A binder for this site has to cover aromatic and aliphatic side chains while accommodating the lysines and arginines among them. The site spans strands and loops of a restriction endonuclease domain-containing protein from Oscillatoriaceae. All structures and changes in binding described here were predicted, not measured.

Target sequence: MLFVAVDLYIRTTKGNYRSGTELFSRVPYVYEKLKVKDDRFWVIEVCHYAKSSLNSDRDPVASVLVLRY

Starting binder, a helical minibinder of 86 residues: MSEREEILEIAKDLLLVSIALEDDNEETYAPDFRQILRRAEAFALGHSDADIERRLRRAKLPDGDDVIDAIMPVVRRIKARARRNQ

Co-folded model of the target and the binder:
Amino acid sequence: MLFVAVDLYIRTTKGNYRSGTELFSRVPYVYEKLKVKDDRFWVIEVCHYAKSSLNSDRDPVASVLVLRY
Amino acid sequence: MSEREEILEIAKDLLLVSIALEDDNEETYAPDFRQILRRAEAFALGHSDADIERRLRRAKLPDGDDVIDAIMPVVRRIKARARRNQ
């Protein structure tokens, strides 16, 4: 099974913070739910990276901005 | 901006406010958060709970209604807080 790497950013009252890189079966869509370990998140923004911006096949292909709920 | 986009922007605001309601440290709020808080409060106080819930469900979120179920208690807390401050 192939996975894609996605940067995870969490929006908080103090700003947006990069939580890390997560592997999903595909890039999540905006407004989908994510479960990462014991946390659930709501995707509020997706940014796809252009292939020209990637240095290797292991680089994240997108970022998602999420709210924990 | 479409009606769907408008209600979803407010939903994002309300969920962010829910995080603030659990965190009492107002001194660490980002500068843009106070505007977000004011906008969310104005919306919650200006609309009935039934109207808000109906508009959220009409937005047809991909994974069902549990995000809406997390939002509606925030709306009720905002209204309760406003009543206490009168």

Each design carried substitutions in the binder and was compared with the baseline, the best design up to that point.

## Design 1: positions 15, 20 and 36

After Leu15→Ala, Ala20→Val and Ile36→Met, the binder was predicted to bind far more loosely. No reliable complex emerged. Leu15, in helix 1, had rested against target Trp42, Leu67 and Tyr69, while the other two only grazed the target. Shortening it plausibly left a hydrophobic gap, though its effect was not isolated.

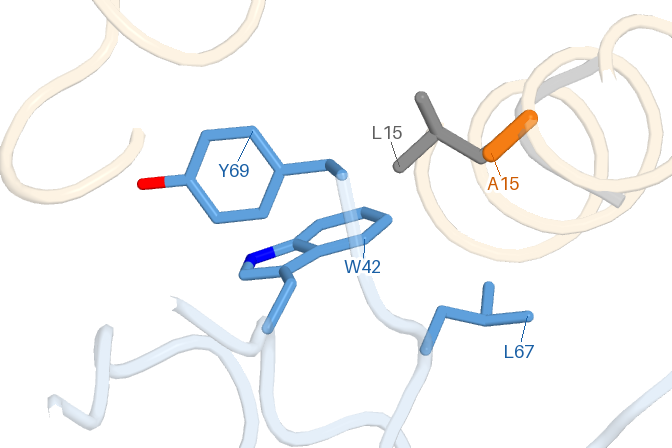
Leu15→Ala overlaid on the baseline's pose beside target Trp42, Leu67 and Tyr69, with the old side chain gray, the new one orange and target residues blue. Here and below, any dashes link polar atoms that lie close in one sampled model; some don't hold up in repeat predictions, and the text doesn't count them.

## Design 2: position 8

According to the structural model, Leu8→Asp left binding essentially unaffected. In helix 1, leucine had lain against target Tyr31 and Trp42. Aspartate lost Trp42 but hydrogen-bonded to Tyr31, perhaps an even trade. The baseline kept leucine.

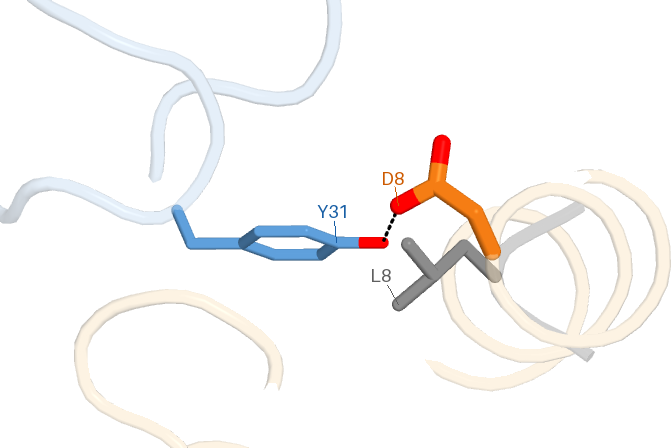
Leu8→Asp beside target Tyr31.

## Design 3: position 66

With Asp66→Asn, binding was expected to be poorer. This helix 4 aspartate had formed a salt bridge with target Lys33 and touched Tyr69, whereas asparagine touched only Trp42. Since the side chains are similar in size, the missing charge was the probable cause.

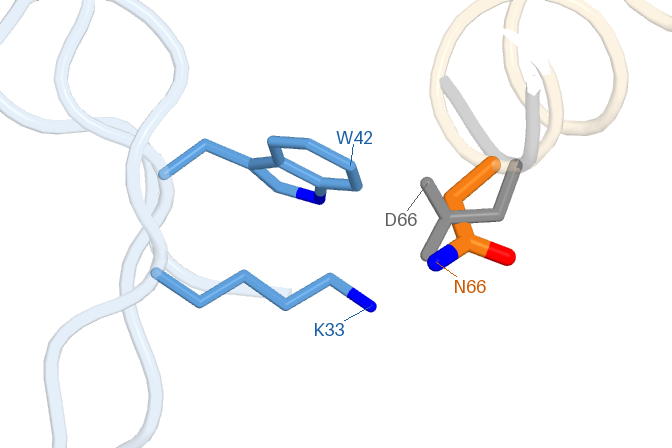
Asp66→Asn with target Lys33 and Trp42.

## Design 4: position 9

The Glu9→Arg variant's affinity was estimated to be lower than the baseline's. Neither side chain at this helix 1 position made steady contact with the target, and small contact gains elsewhere did not explain the decline.

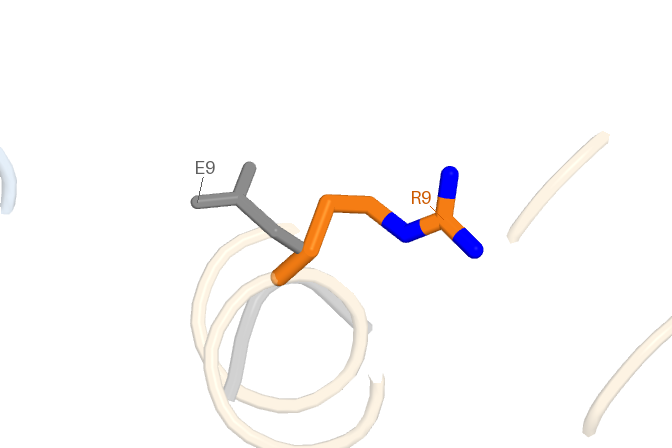
Glu9→Arg, with no target residue close enough to be drawn.

## Design 5: positions 20, 63 and 67

After Ala20→Glu, Asp63→Glu and Val67→Ser, the binder was predicted to bind much more weakly, and its placement became uncertain. Ala20 had grazed target Thr13, and Asp63, in a loop, had touched target Lys33. Val67, in helix 4, had nestled against target Lys33, Trp42 and Tyr69. A small polar serine may suit those rings poorly, but any of the substitutions could have contributed.

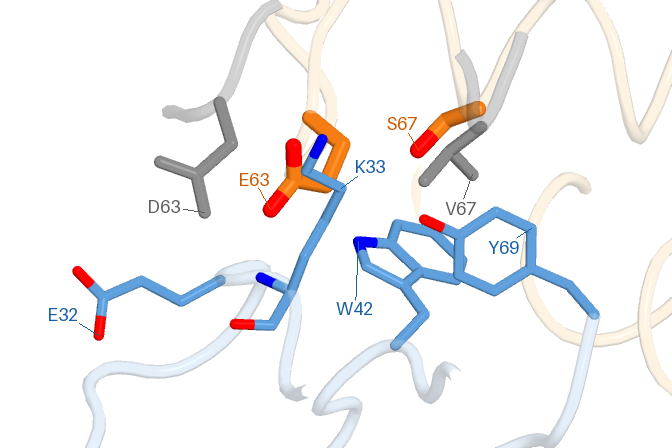
Asp63→Glu and Val67→Ser overlaid on the baseline's pose near target Glu32, Lys33, Trp42 and Tyr69.

## Design 6: positions 20, 32 and 33

In the model, Ala20→Ser, Asp32→Asn and Phe33→Trp decreased binding. In helix 2, position 32 lost its salt bridge with target Arg11, while tryptophan met target Thr13 as phenylalanine had. Ser20 still only brushed Thr13, and binder Ile19 lost its packing there. Lost charge and added bulk were both possible causes.

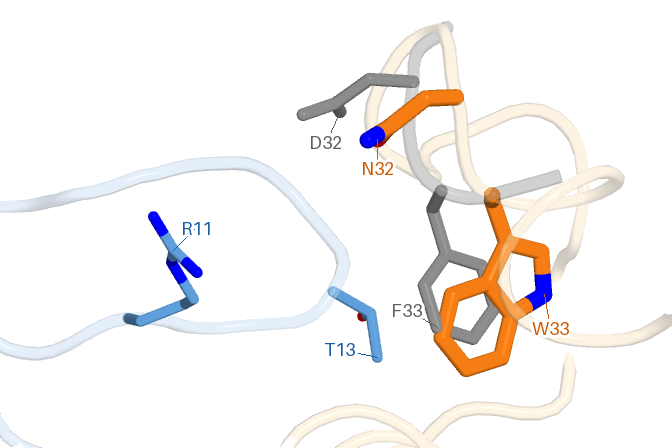
Phe33→Trp and Asp32→Asn with target Arg11 and Thr13.

## Design 7: positions 16, 32 and 66

With Leu16→Phe, Asp32→Tyr and Asp66→Gln, binding was expected to be far poorer. The model found no dependable arrangement. Leu16, in helix 1, had fitted against target Arg11, Thr12, Thr13 and Leu67, where a rigid ring might clash. The other substitutions removed the acidic partners of target Arg11 and Lys33.

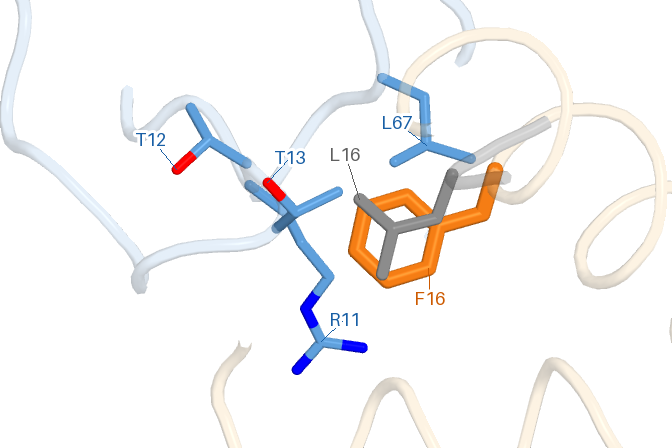
Leu16→Phe among target Arg11, Thr12, Thr13 and Leu67.

## Design 8: position 66

The Asp66→Thr variant's affinity was estimated to fall below the baseline's. Threonine kept neither the salt bridge to target Lys33 nor any other steady contact, and binder Val67 lost touch with target Trp42. As with asparagine, polarity apparently could not replace charge.

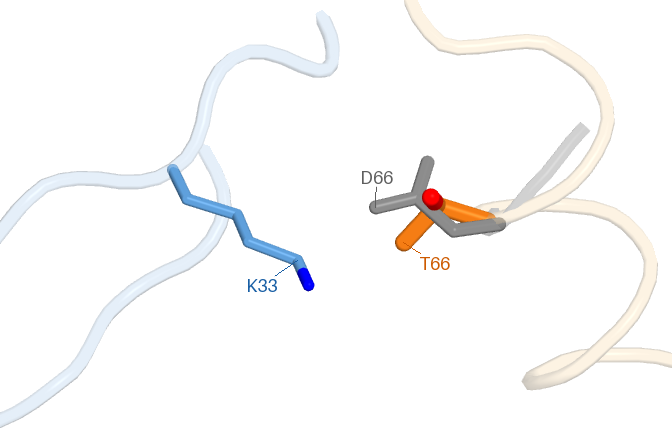
Asp66→Thr near target Lys33.

## Design 9: position 28

After Thr28→Ser, the binder was predicted to bind more tightly. Both side chains lay against target Lys14, so the contacts did not explain the gain. Dropping a methyl group may have let this binder loop settle more comfortably. Ser28 joined the baseline.

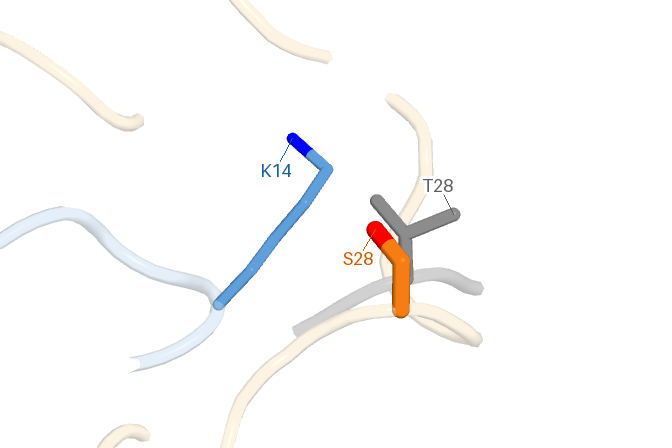
Thr28→Ser beside target Lys14.

## Design 10: positions 23, 61 and 67

According to the model, Asp23→Lys, Leu61→Trp and Val67→Met greatly decreased binding, leaving no trustworthy pose. Leu61, in a loop, had contacted target Tyr31 and Trp42, and Val67 also sat against Trp42, so enlarging both may have crowded that ring. Lys23 also put a positive charge where aspartate had skirted target Lys14.

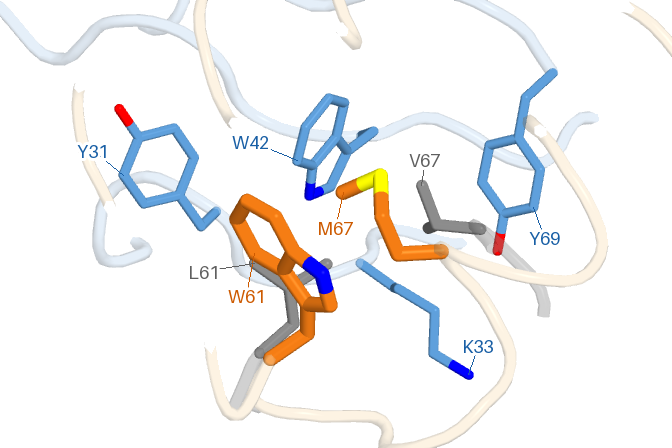
Val67→Met and Leu61→Trp overlaid on the baseline's pose near target Tyr31, Lys33, Trp42 and Tyr69.

## Design 11: position 18

With Ser18→Arg, binding was expected to be better. Serine had made no steady contact from helix 1, but arginine reached Tyr69, the last residue of the target sequence. Its long, flexible chain and polar tip probably suited that spot. Arg18 was carried forward alongside Ser28.

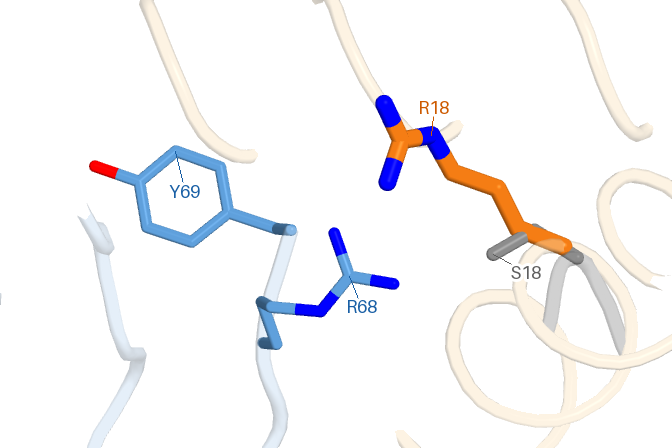
Ser18→Arg with target Arg68 and Tyr69.

## Design 12: position 66

The Asp66→Ile variant's affinity was estimated to be far lower than the baseline's. Aspartate now paired with target Arg40 as well as Lys33. Isoleucine retained the contact with target Tyr69 but lost the salt bridges, and neighboring binder contacts shifted. A hydrophobic group seemed especially ill suited to these basic partners.

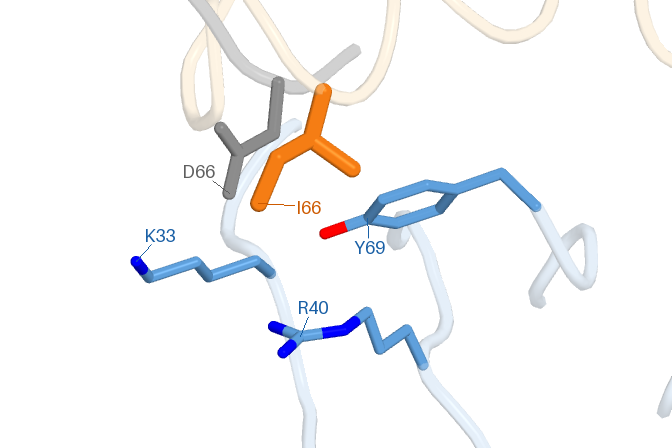
Asp66→Ile with target Lys33, Arg40 and Tyr69.

## Design 13: position 18

After Arg18→Phe, the binder was predicted to bind far more loosely. Arginine had lain along target Tyr69, but the variant could not be placed with confidence. Size alone was apparently insufficient, since phenylalanine is also large but lacks arginine's flexibility and hydrogen-bond donors.

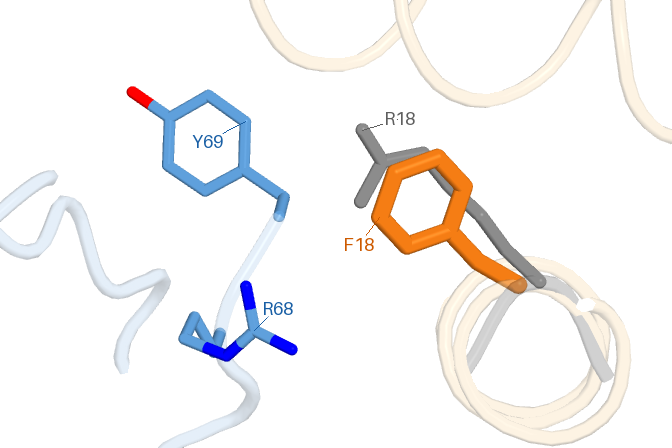
Arg18→Phe overlaid on the baseline's pose beside target Arg68 and Tyr69.

## Design 14: positions 22, 62 and 67

In the model, Glu22→Trp, Pro62→Ser and Val67→Tyr sharply decreased binding, and no convincing complex formed. Glu22, in helix 1, had brushed target Arg68, and Pro62, in a loop, had rested on target Tyr31 and Glu32. Tyrosine may have overfilled valine's place by target Trp42 and Tyr69, though a looser loop or the lost acid could also have mattered.

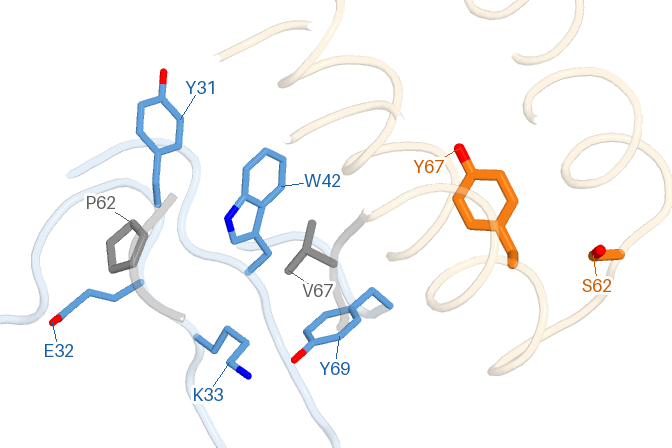
Val67→Tyr and Pro62→Ser overlaid on the baseline's pose near target Tyr31, Glu32, Lys33, Trp42 and Tyr69.

## Design 15: positions 30, 33 and 63

With Ala30→Ser, Phe33→Ala and Asp63→Ser, binding was expected to improve. Loop residue 30 kept its backbone hydrogen bond with target Thr13 but left Lys14, and Ala33 still touched Thr13. Position 63 traded a salt bridge and hydrogen bond with target Lys33 for a backbone-to-backbone hydrogen bond with target Tyr31. Smaller side chains at 33 and 63 may have allowed a closer fit, but no substitution could be credited alone. All three entered the baseline.

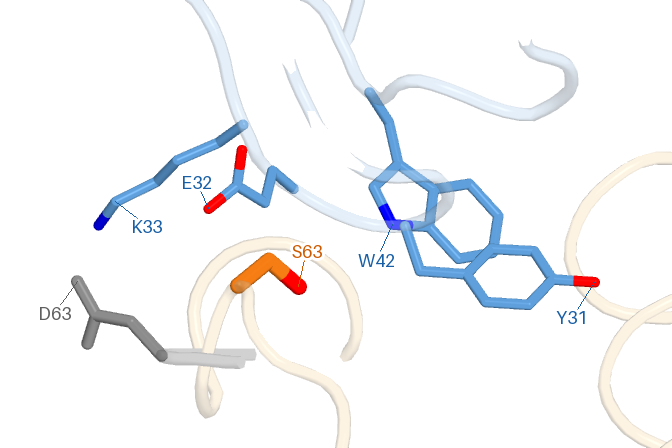
Asp63→Ser with target Tyr31, Glu32, Lys33 and Trp42.

## Design 16: position 23

The Asp23→Glu variant's affinity was estimated to be close to the baseline's. This loop aspartate now formed a salt bridge with target Lys14, whereas the longer glutamate hydrogen-bonded to target Thr13. One polar interaction seemingly offset the other, and aspartate stayed.

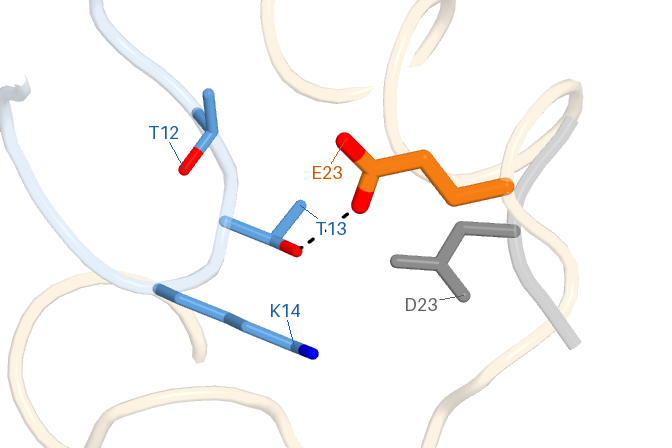
Asp23→Glu near target Thr12, Thr13 and Lys14.

## Design 17: positions 30, 33 and 67

After Ser30→Ala, Ala33→Phe and Val67→Leu, the binder was predicted to bind more loosely. Ala30 regained target Lys14, Phe33 still met target Thr13, and Leu67 kept valine's contacts with target Trp42 and Tyr69. Salt bridges appeared elsewhere, but binder Arg18 lost a hydrogen bond to the backbone of Tyr69. Extra bulk may have shifted the fit, though the contacts gave no clear explanation.

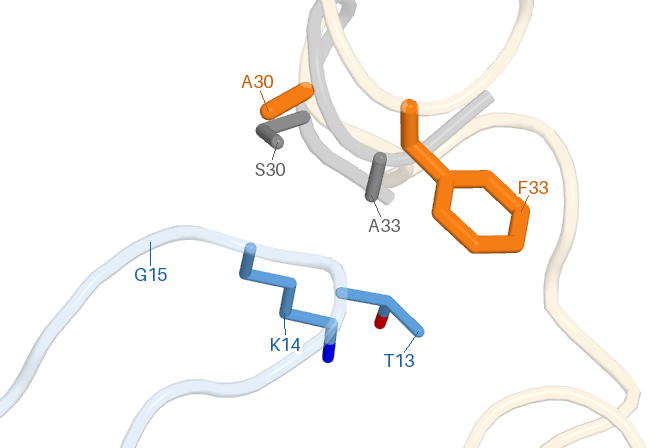
Ser30→Ala and Ala33→Phe beside target Thr13, Lys14 and Gly15.

## Design 18: position 25

According to the model, Asn25→Asp left binding about the same. This loop residue went from no steady contact to a glancing one with target Lys14, probably too little for the charge to help. Binder Arg18 again lost its hydrogen bond to target Tyr69, so that loss alone was unlikely to explain the previous result. Asparagine was retained.

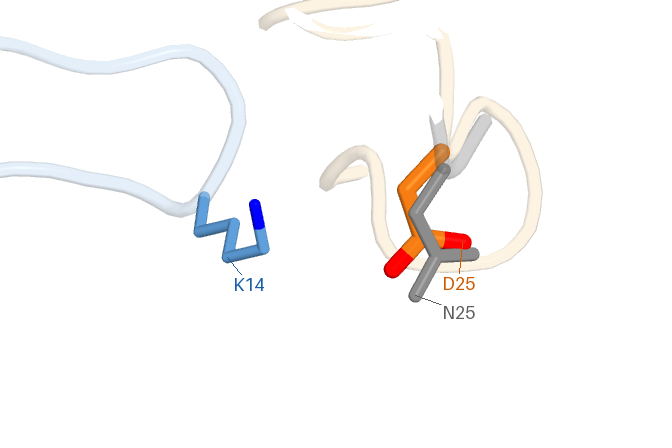
Asn25→Asp near target Lys14.

## Design 19: positions 19, 30 and 79

With Ile19→Leu, Ser30→Ala and Lys79→Arg, binding was expected to be comparable. Like isoleucine, Leu19 in helix 1 only skimmed target Arg11, Thr13, Leu67 and Arg68. Ala30 preserved the backbone bond to Thr13 and touched target Lys14, while position 79 in helix 4 made no steady contact. These conservative substitutions were not carried forward.

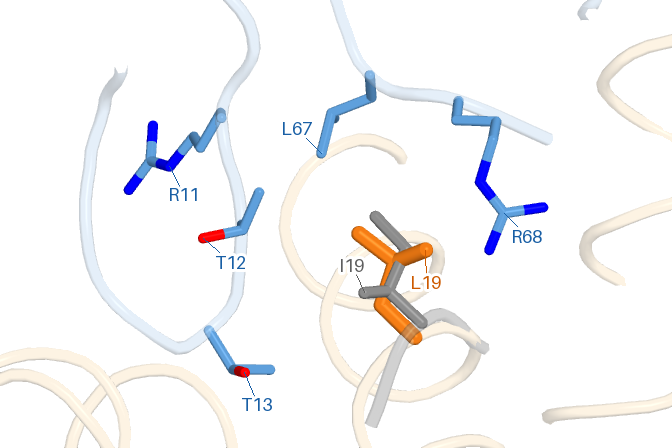
Ile19→Leu with target Arg11, Thr12, Thr13, Leu67 and Arg68.

## The resulting binder

Design 15 was the best overall, combining Ser18→Arg, Thr28→Ser, Ala30→Ser, Phe33→Ala and Asp63→Ser. It was predicted to bind far better than the starting binder, with a confidently modelled interface.

Final sequence: MSEREEILEIAKDLLLVRIALEDDNEESYSPDARQILRRAEAFALGHSDADIERRLRRAKLPSGDDVIDAIMPVVRRIKARARRNQ

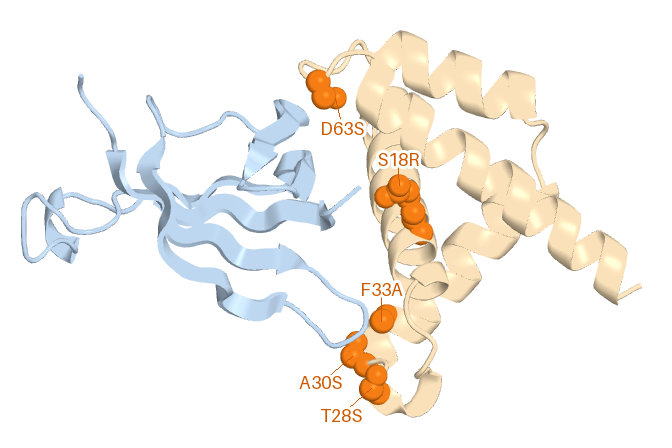
The whole final complex, with the target pale blue, the binder pale orange and side chains that differ from the start as orange spheres.

## What this target wants

The predictions favored a compact hydrophobic center, with binder Ala11, Leu15, Leu61, Val67 and the stem of Lys12 against target Trp42, and Leu16 against target Thr12 and Thr13. Designs that altered positions 15, 16, 61 or 67 fared worse, although always with other substitutions present. Position 8 accepted either leucine or aspartate.

The clearest preferences were for aspartate at binder position 66, facing target Lys33, and arginine at 18, reaching target Tyr69 despite nearby target Arg40 and Arg68. Binder Glu22 and Asp23 supplied further acidic partners for target Arg68 and Lys14. The predictions also favored serine at 28 and, as a group, small residues at 30, 33 and 63, with the backbones of 30 and 63 bonded to target Thr13 and Tyr31. They argued against a neutral side chain at 66, phenylalanine at 18, arginine at 9 and, more tentatively, added bulk around target Trp42.